The target is an oxidative damage protection protein from Endozoicomonas, possibly a single domain of it: MTRMVHCVRLKKEAEGLMVPPLPGPKGQWVFENVSQEAWTEWQIHQTRLINEKHLNLMQPEARQYLTEQMDKYFKGEAVDAADGYVPETK

The starting antibody Fv, numbered sequentially along each chain, is: VH: QVQLTESGPGLVAPSQSLSITCTVSGFSSPADADHWVRQPPGKGLEWLVVIDYDGDTSYNSALKSRLSISKDNSKSQVFLKMNSLQTDDTAMYYCARLSALQYWGQGTTLTVSS VL: DIELTQSPATLSVTPGDSVSLSCRASQSVRFFLHWYQQKSHESPRLLIKYADTLESGIPSRFSGSGSGTDFTLSINSVETEDFGMYFCQQSHDDVSTFGGGTKLEIK

The two are predicted to dock like this:
């Protein structure tokens, strides 16, 4: 039986996740409001951000950055580009 | 359509324990989170506890030594237990479902009195 | 625990007035803030979820705004059925909390 959610990213009814993908309230929110399609697209984008920006997930700043980008993605706001990290010159 | 129904003892003496059952009917995912909320007469809402899909629980900080939550997915039931009842535990007890509490039961009244 | 402070405690209005209810969090809850209405002898009803999203079946005169620590519920042109209690709730932390409520009453 397919579980349907009103996906906040796709703005329509779509097939949801089978279980929360993260622990705690954040995972419950994704489970309730994000489709499998939108979650998969976010994971692809997140991987690109990590690789393109050389994020070290052991650092809290990197994890906070990804949380902020995830919030923007699912609220339909502009997210940082994955394809072009332009570091500040010294 | 999801419906929640609470059932409980109604009247309980001080120092005894409360046991309330929430029965969930209609289609709902077993992975949805379940909450208990209470409201003393004439007062505001007090969040008590949540149980999520993997059985993880979080409790109201002031009450956690007296509360426990469990569930039986095969019966679509969520259970609240509360020990060492006092007269100020007199309240309407609600079960609710989802993180933004979209579904609420009608509530069951608990009176703690000698 | 995150404390939610609602103001005013009571708001007296005439039907047709537009009103705003405030909820302030002691620390950021990002957008994990929800608004409920409760009429006498009824269960609470979800109005606005995640700061600004109108729940299905709720009249469009209700709206929510804010993020972080400061949130507002607005009712454009209050109707007689809108009188009652309004609560905010945060679900950002593992331990959720409600605000103390605002009573909307007829002037």
């Amino acid at each position: 039986m397919t579980r349907m959610v009103h996906c906040v990213r796709l703005k329509k009814e779509a097939e949801g996740l089978m279980v929360p993908p993260l622990p705690g309230p954040k995972g419950q929110w994704v489970f309730e409001n994000v489709s499998q399609e939108a979650w998969t697209e976010w994971q692809i984008h997140q991987t690109r951000l990590i690789n393109e920006k050389h994020l070290n997930l052991m650092q809290p700043e990197a994890r906070q950055y990804l949380t902020e980008q995830m919030d923007k993605y699912f609220k339909g706001e502009a997210v940082d580009a994955a394809d072009g990290y332009v570091p500040e010159t010294k | 359509q999801v419906q929640l129904t609470e059932s409980g003892p109604g009247l309980v003496a001080p120092s005894q324990s409360l046991s309330i059952t929430c029965t969930v009917s209609g289609f709902s995912s077993p992975a949805d989170a379940d909450h208990w909320v209470r409201q003393p007469p004439g007062k505001g809402l007090e969040w008590l506890v949540v149980i999520d899909y993997d059985g993880d629980t979080s409790y109201n900080s002031a009450l956690k030594s007296r509360l426990s939550i469990s569930k039986d997915n095969s019966k679509s039931q969520v259970f609240l237990k509360m020990n060492s009842l006092q007269t100020d535990d007199t309240a309407m007890y609600y079960c609710a479902r989802l993180s933004a509490l979209q579904y609420w039961g009608q509530g069951t009244t608990l009176t703690v009195s000698s | 625990d995150i404390e939610l402070t609602q103001s005013p405690a009571t708001l007296s209005v005439t039907p047709g007035d537009s009103v705003s209810l405030s909820c302030r969090a002691s620390q950021s809850v990002r957008f994990f803030l929800h608004w409920y209405q409760q009429k006498s002898h009824e269960s609470p009803r979800l109005l606005i979820k995640y700061a600004d999203t109108l729940e299905s079946g709720i009249p469009s005169r209700f709206s929510g705004s804010g993020s972080g620590t400061d949130f507002t519920l607005s009712i454009n042109s209050v109707e007689t059925e809108d009188f009652g209690m309004y609560f905010c709730q945060q679900s950002h932390d593992d331990v959720s909390t409600f605000g103390g409520g605002t009573k909307l009453e007829i002037k």

All structures and binding effects here are computed predictions, and experiments might show otherwise.

Is there any binding benefit from VL F32A?

None; it is predicted to be a severe liability compared with the starting design, our first reference. In CDR-L1, VL F32 rests against W29 on a target helix. With alanine, the complex cannot be modelled reliably, probably because a methyl group offers the tryptophan too little hydrophobic surface.

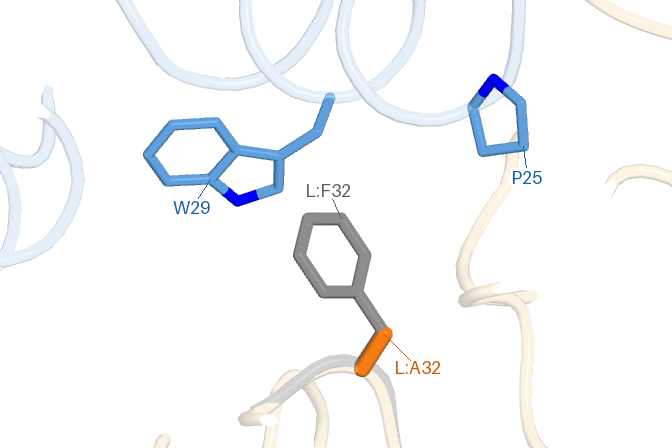
VL F32A laid onto the reference pose near target P25 and W29, with the old side chain gray, the new one orange and target residues blue. Each close-up shows one of several predicted models, with close polar atoms joined by dashes; the description keeps to bonds found in a majority of the models.

Which way does VL Y50M shift affinity?

Neither way; affinity is likely unchanged. This CDR-L2 tyrosine lies against target W29 and hydrogen-bonds to target E32. Methionine keeps the tryptophan contact and loses that bond, but forms a backbone hydrogen bond with target K75. Along with some shifts in VH contacts, the changes seem to cancel, and the reference stays.

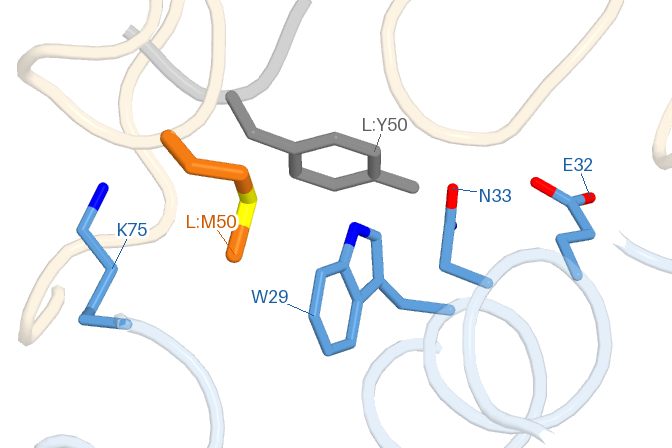
VL Y50M with target W29, E32, N33 and K75.

If we introduce VL H92K, should we expect the binder to improve?

No, expect a steep decline. VL H92 in CDR-L3 only grazes target P25, yet the lysine mutant has no dependable docked structure. So faint a contact does not explain the loss.

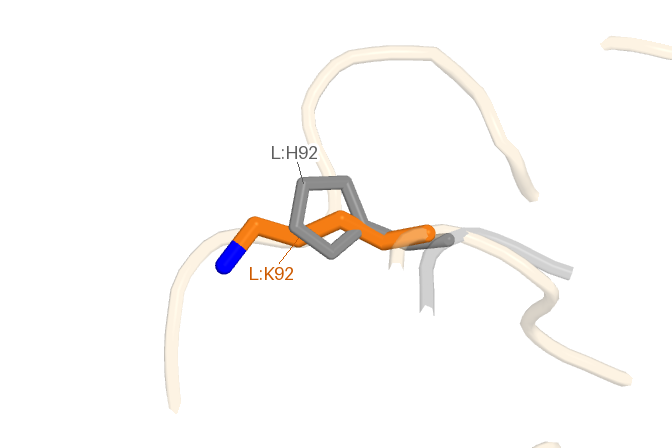
VL H92K, with no target residue close enough to be drawn.

What is the binding outcome of VL F32L?

Predicted binding is essentially unchanged, so phenylalanine stays. Leucine takes over the contact with target W29, while VL Y50 gains a hydrogen bond to target N33 and VH S29 leaves target F31. Given the alanine result, this position appears to need hydrophobic bulk, though not necessarily a ring.

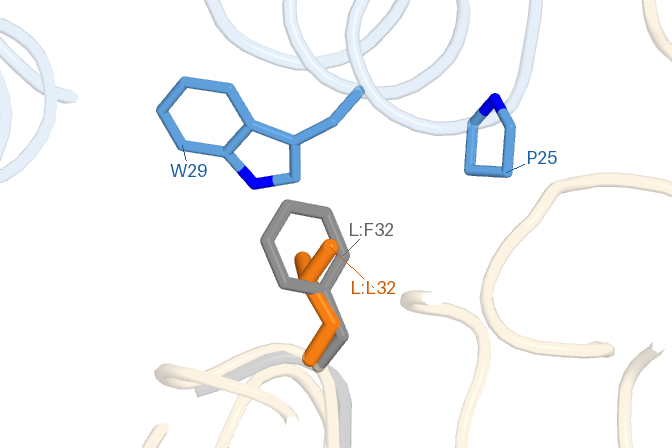
VL F32L with target P25 and W29.

Does VH S29N bring any binding benefit?

No benefit and no harm are predicted, and the substitution is not kept. The CDR-H1 serine sits against target F31, whereas asparagine only brushes F31 and R3. The serine's contact seems to contribute little.

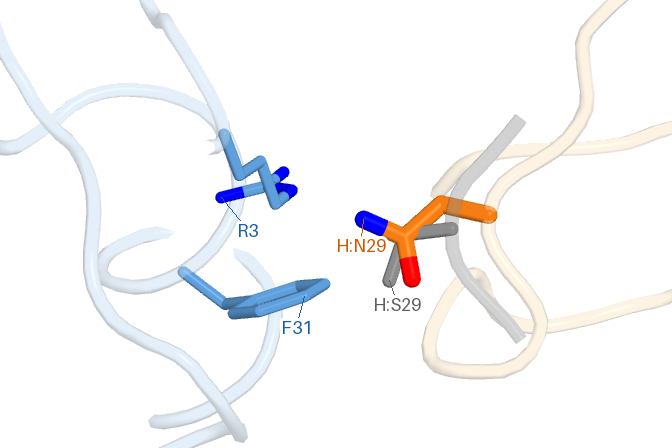
VH S29N with target R3 and F31.

In which direction does VH L98F move affinity?

Upward; affinity likely rises, and this mutant becomes the reference. Both residues lie against target E32 from CDR-H3, and the broader ring may fit that surface better. The effect could also be indirect: VH D32 gains a hydrogen bond to target Q28, though it also nears the like-charged E32, and VH Y53 replaces VH S29 and A31 against target F31.

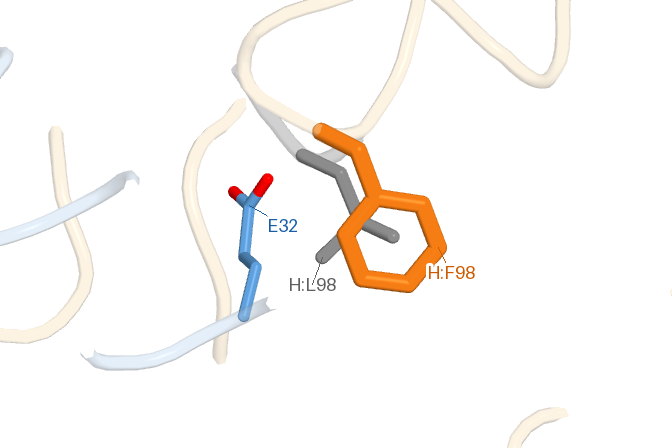
VH L98F with target E32.

Should we expect an improvement from VH D52E?

No, expect a decline. The CDR-H2 aspartate hardly reaches target G24 and Q28. Glutamate presses against G24, while VH D54 loses its contact with target P20. The longer acid may nudge the loop out of place without finding a charged partner, and the reference keeps aspartate.

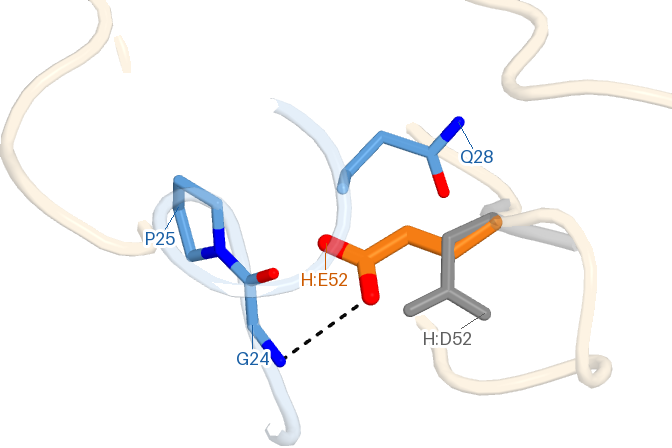
VH D52E with target G24, P25 and Q28.

How does binding fare with VL Y50L?

Predicted binding improves, making this the new reference. Tyrosine, which by now only leans on target W29, gives way to a leucine that nestles against target N33 and makes a backbone hydrogen bond with target K75. The neighbouring framework residue VL K49 also gains a hydrogen bond to N33. Methionine made the K75 bond without benefit, so leucine's compact, branched fit near N33 is the likelier explanation.

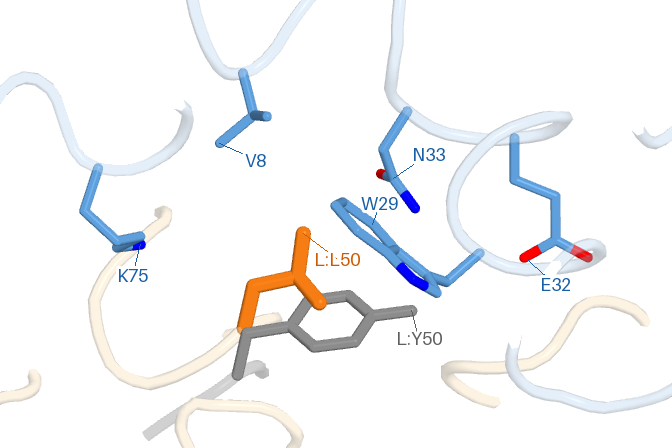
VL Y50L with target V8, W29, E32, N33 and K75.

Is anything gained from VH D32L?

The prediction shows neither gain nor harm, so the reference stands. This CDR-H1 aspartate forms a salt bridge with R3 on a target strand, but sits close to the negative target E32. Leucine gives up both the attraction and the repulsion and settles against target F31, apparently an even trade.

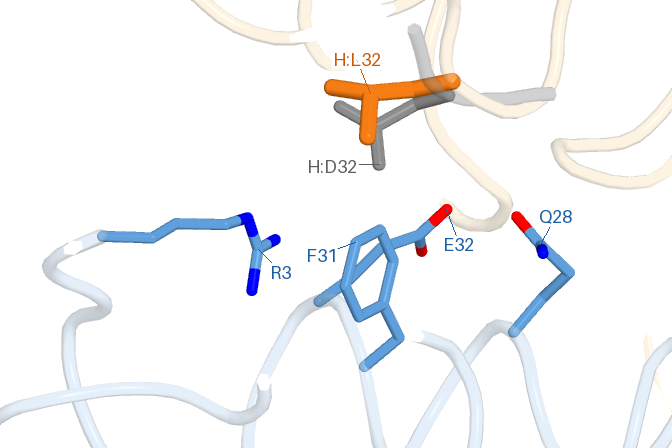
VH D32L with target R3, Q28, F31 and E32.

Which way does affinity go with VH D32Y?

Upward; a rise is predicted, and this mutant becomes the reference. Tyrosine sheds the charge near target E32 and contacts target F31, as leucine did, but also hydrogen-bonds to target R3. Serving both partners probably makes the difference. On either side, VH A31 and A33 gain backbone hydrogen bonds to target Q28, and A31 meets target P20, although contacts with target V19 and D71 loosen elsewhere.

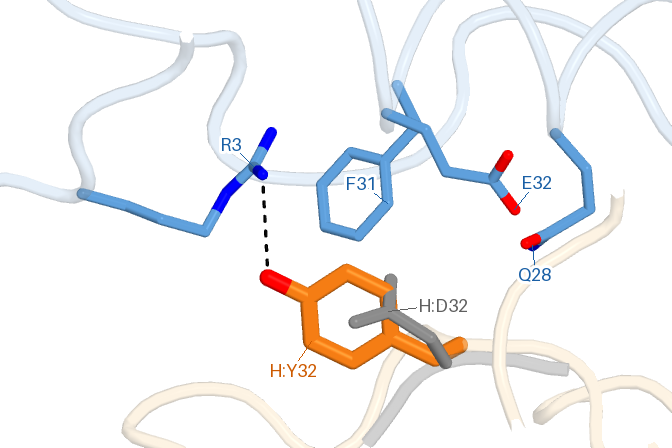
VH D32Y with target R3, Q28, F31 and E32.

Would VL S91Q be expected to improve the binder?

No, expect a sharp decline. The CDR-L3 serine skims target P25, and glutamine finds no lasting partner on the target. Across the interface, VH A31 loses target P20 and VH A33 loses its backbone bond to target Q28. The larger side chain may disturb how the loops sit together.

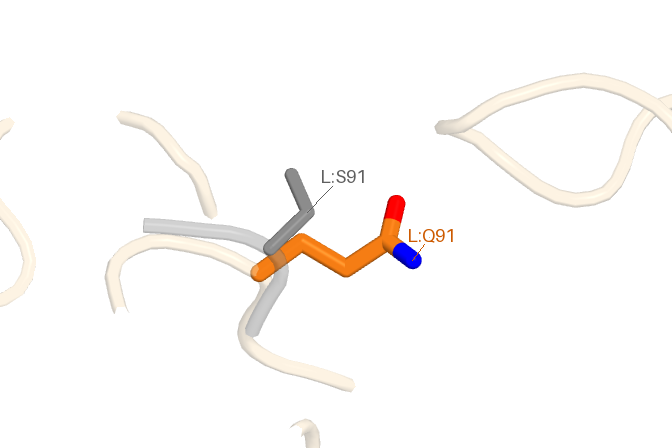
VL S91Q, with no target residue close enough to be drawn.

What happens to binding with VH Y32P?

It is predicted to be impaired. Proline gives up the hydrogen bond to target R3 and the contact with target F31, and only brushes target Q28 and E32. VH A31 also loses its hold on target P20, Q28 and F31, suggesting that proline's constrained backbone reshapes CDR-H1. New contacts from VH Y53 and VL D94 do not appear to compensate, and tyrosine stays.

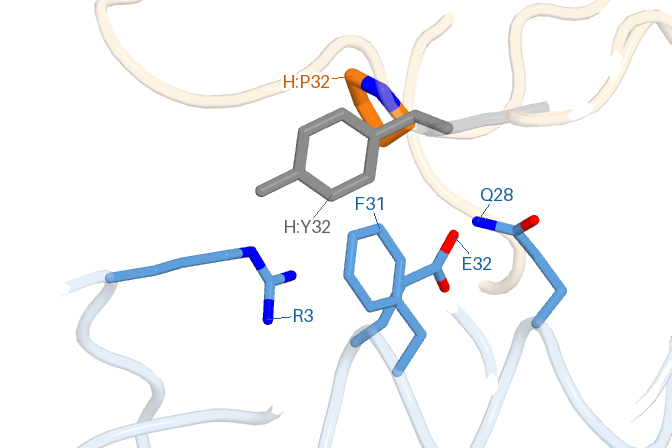
VH Y32P with target R3, Q28, F31 and E32.

Does binding benefit from VL L50F?

No, it is a major predicted liability. Phenylalanine keeps the backbone bond to target K75 but, like the original tyrosine, leans on target W29 rather than N33. VL K49 loses its hydrogen bond to N33, and VL R30 approaches the like-charged target K26. A ring here seems to forfeit the arrangement that leucine allows.

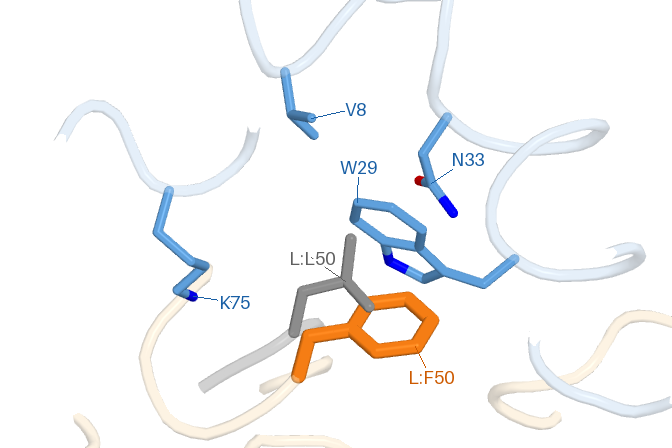
VL L50F with target V8, W29, N33 and K75.

Where does VH A33H take affinity?

Downward; affinity likely drops a long way. The CDR-H1 alanine fits against target Q28 and hydrogen-bonds to it through the backbone. Histidine still touches Q28 but loses that bond, and VH A31 parts from target P20. Its bulk probably keeps the loop from approaching closely enough.

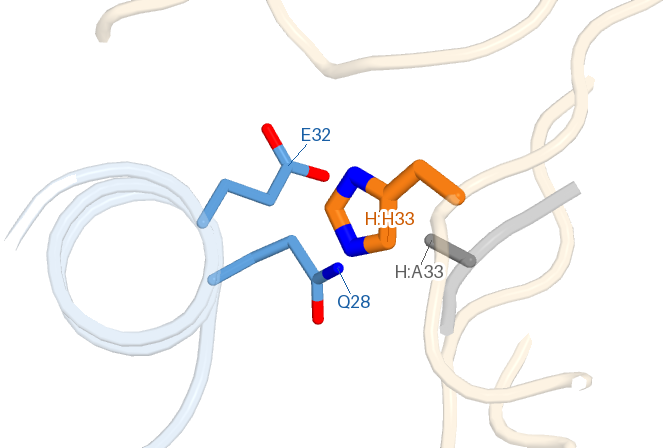
VH A33H with target Q28 and E32.

If we introduce VL F32N, is an improvement expected?

No, expect a large decline. Replacing the phenylalanine beside target W29 with a small polar amide leaves no trustworthy model of the complex. Together with the alanine and leucine mutants, this suggests that the tryptophan needs a substantial nonpolar partner.

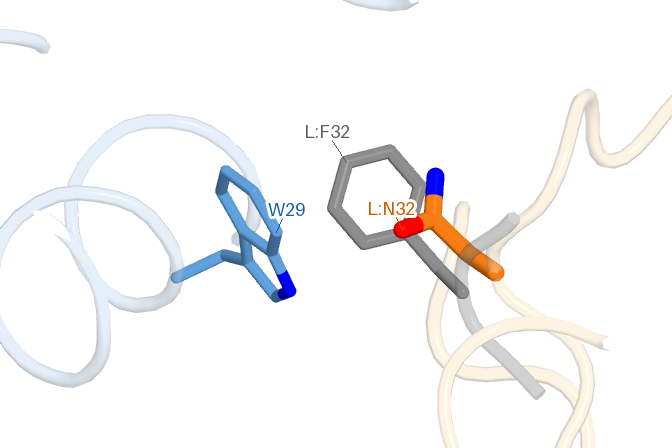
VL F32N with target W29.

The best design overall carries VH D32Y+L98F and VL Y50L. It is predicted to bind far better than the start, with a confidently modelled interface, and its sequence is: VH: QVQLTESGPGLVAPSQSLSITCTVSGFSSPAYADHWVRQPPGKGLEWLVVIDYDGDTSYNSALKSRLSISKDNSKSQVFLKMNSLQTDDTAMYYCARFSALQYWGQGTTLTVSS VL: DIELTQSPATLSVTPGDSVSLSCRASQSVRFFLHWYQQKSHESPRLLIKLADTLESGIPSRFSGSGSGTDFTLSINSVETEDFGMYFCQQSHDDVSTFGGGTKLEIK

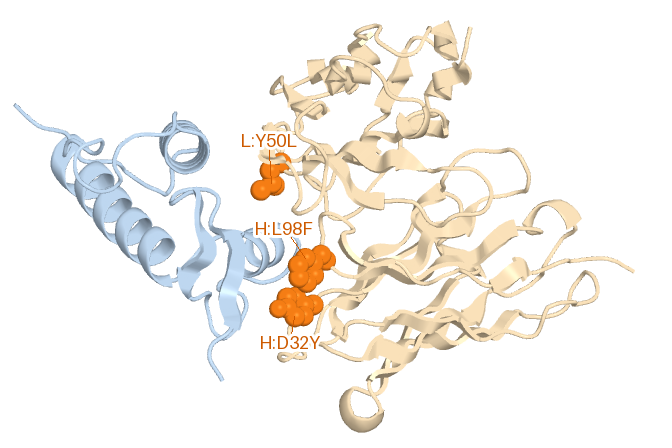
The whole final complex, with the target pale blue, the binder pale orange and the side chains that differ from the start as orange spheres.

What does this target want from a binder?

The predictions favor a close fit along the target helix bearing Q28, W29, F31, E32 and N33. Target W29 wants large hydrophobic partners, supplied by VL F31 and F32, with leucine tolerated at VL 32. Target Q28 takes backbone hydrogen bonds from VH A31 and A33, and a small side chain is favored at VH 33. Tyrosine at VH 32 serves both target F31 and R3. Target E32 suits phenylalanine at VH 98 alongside hydrogen bonding from VH S99, while target N33 suits leucine at VL 50 with a hydrogen bond from VL K49. Nearby, VL R30 and VL D52 provide salt bridges to target D71 and K75, respectively, though neither was varied.

The predictions argue against small or polar residues at VL 32, a ring at VL 50, proline at VH 32 and histidine at VH 33. They also disfavor longer side chains at VH D52, VL S91 and VL H92, where the substitutions tried were costly even though the original residues scarcely reach the target.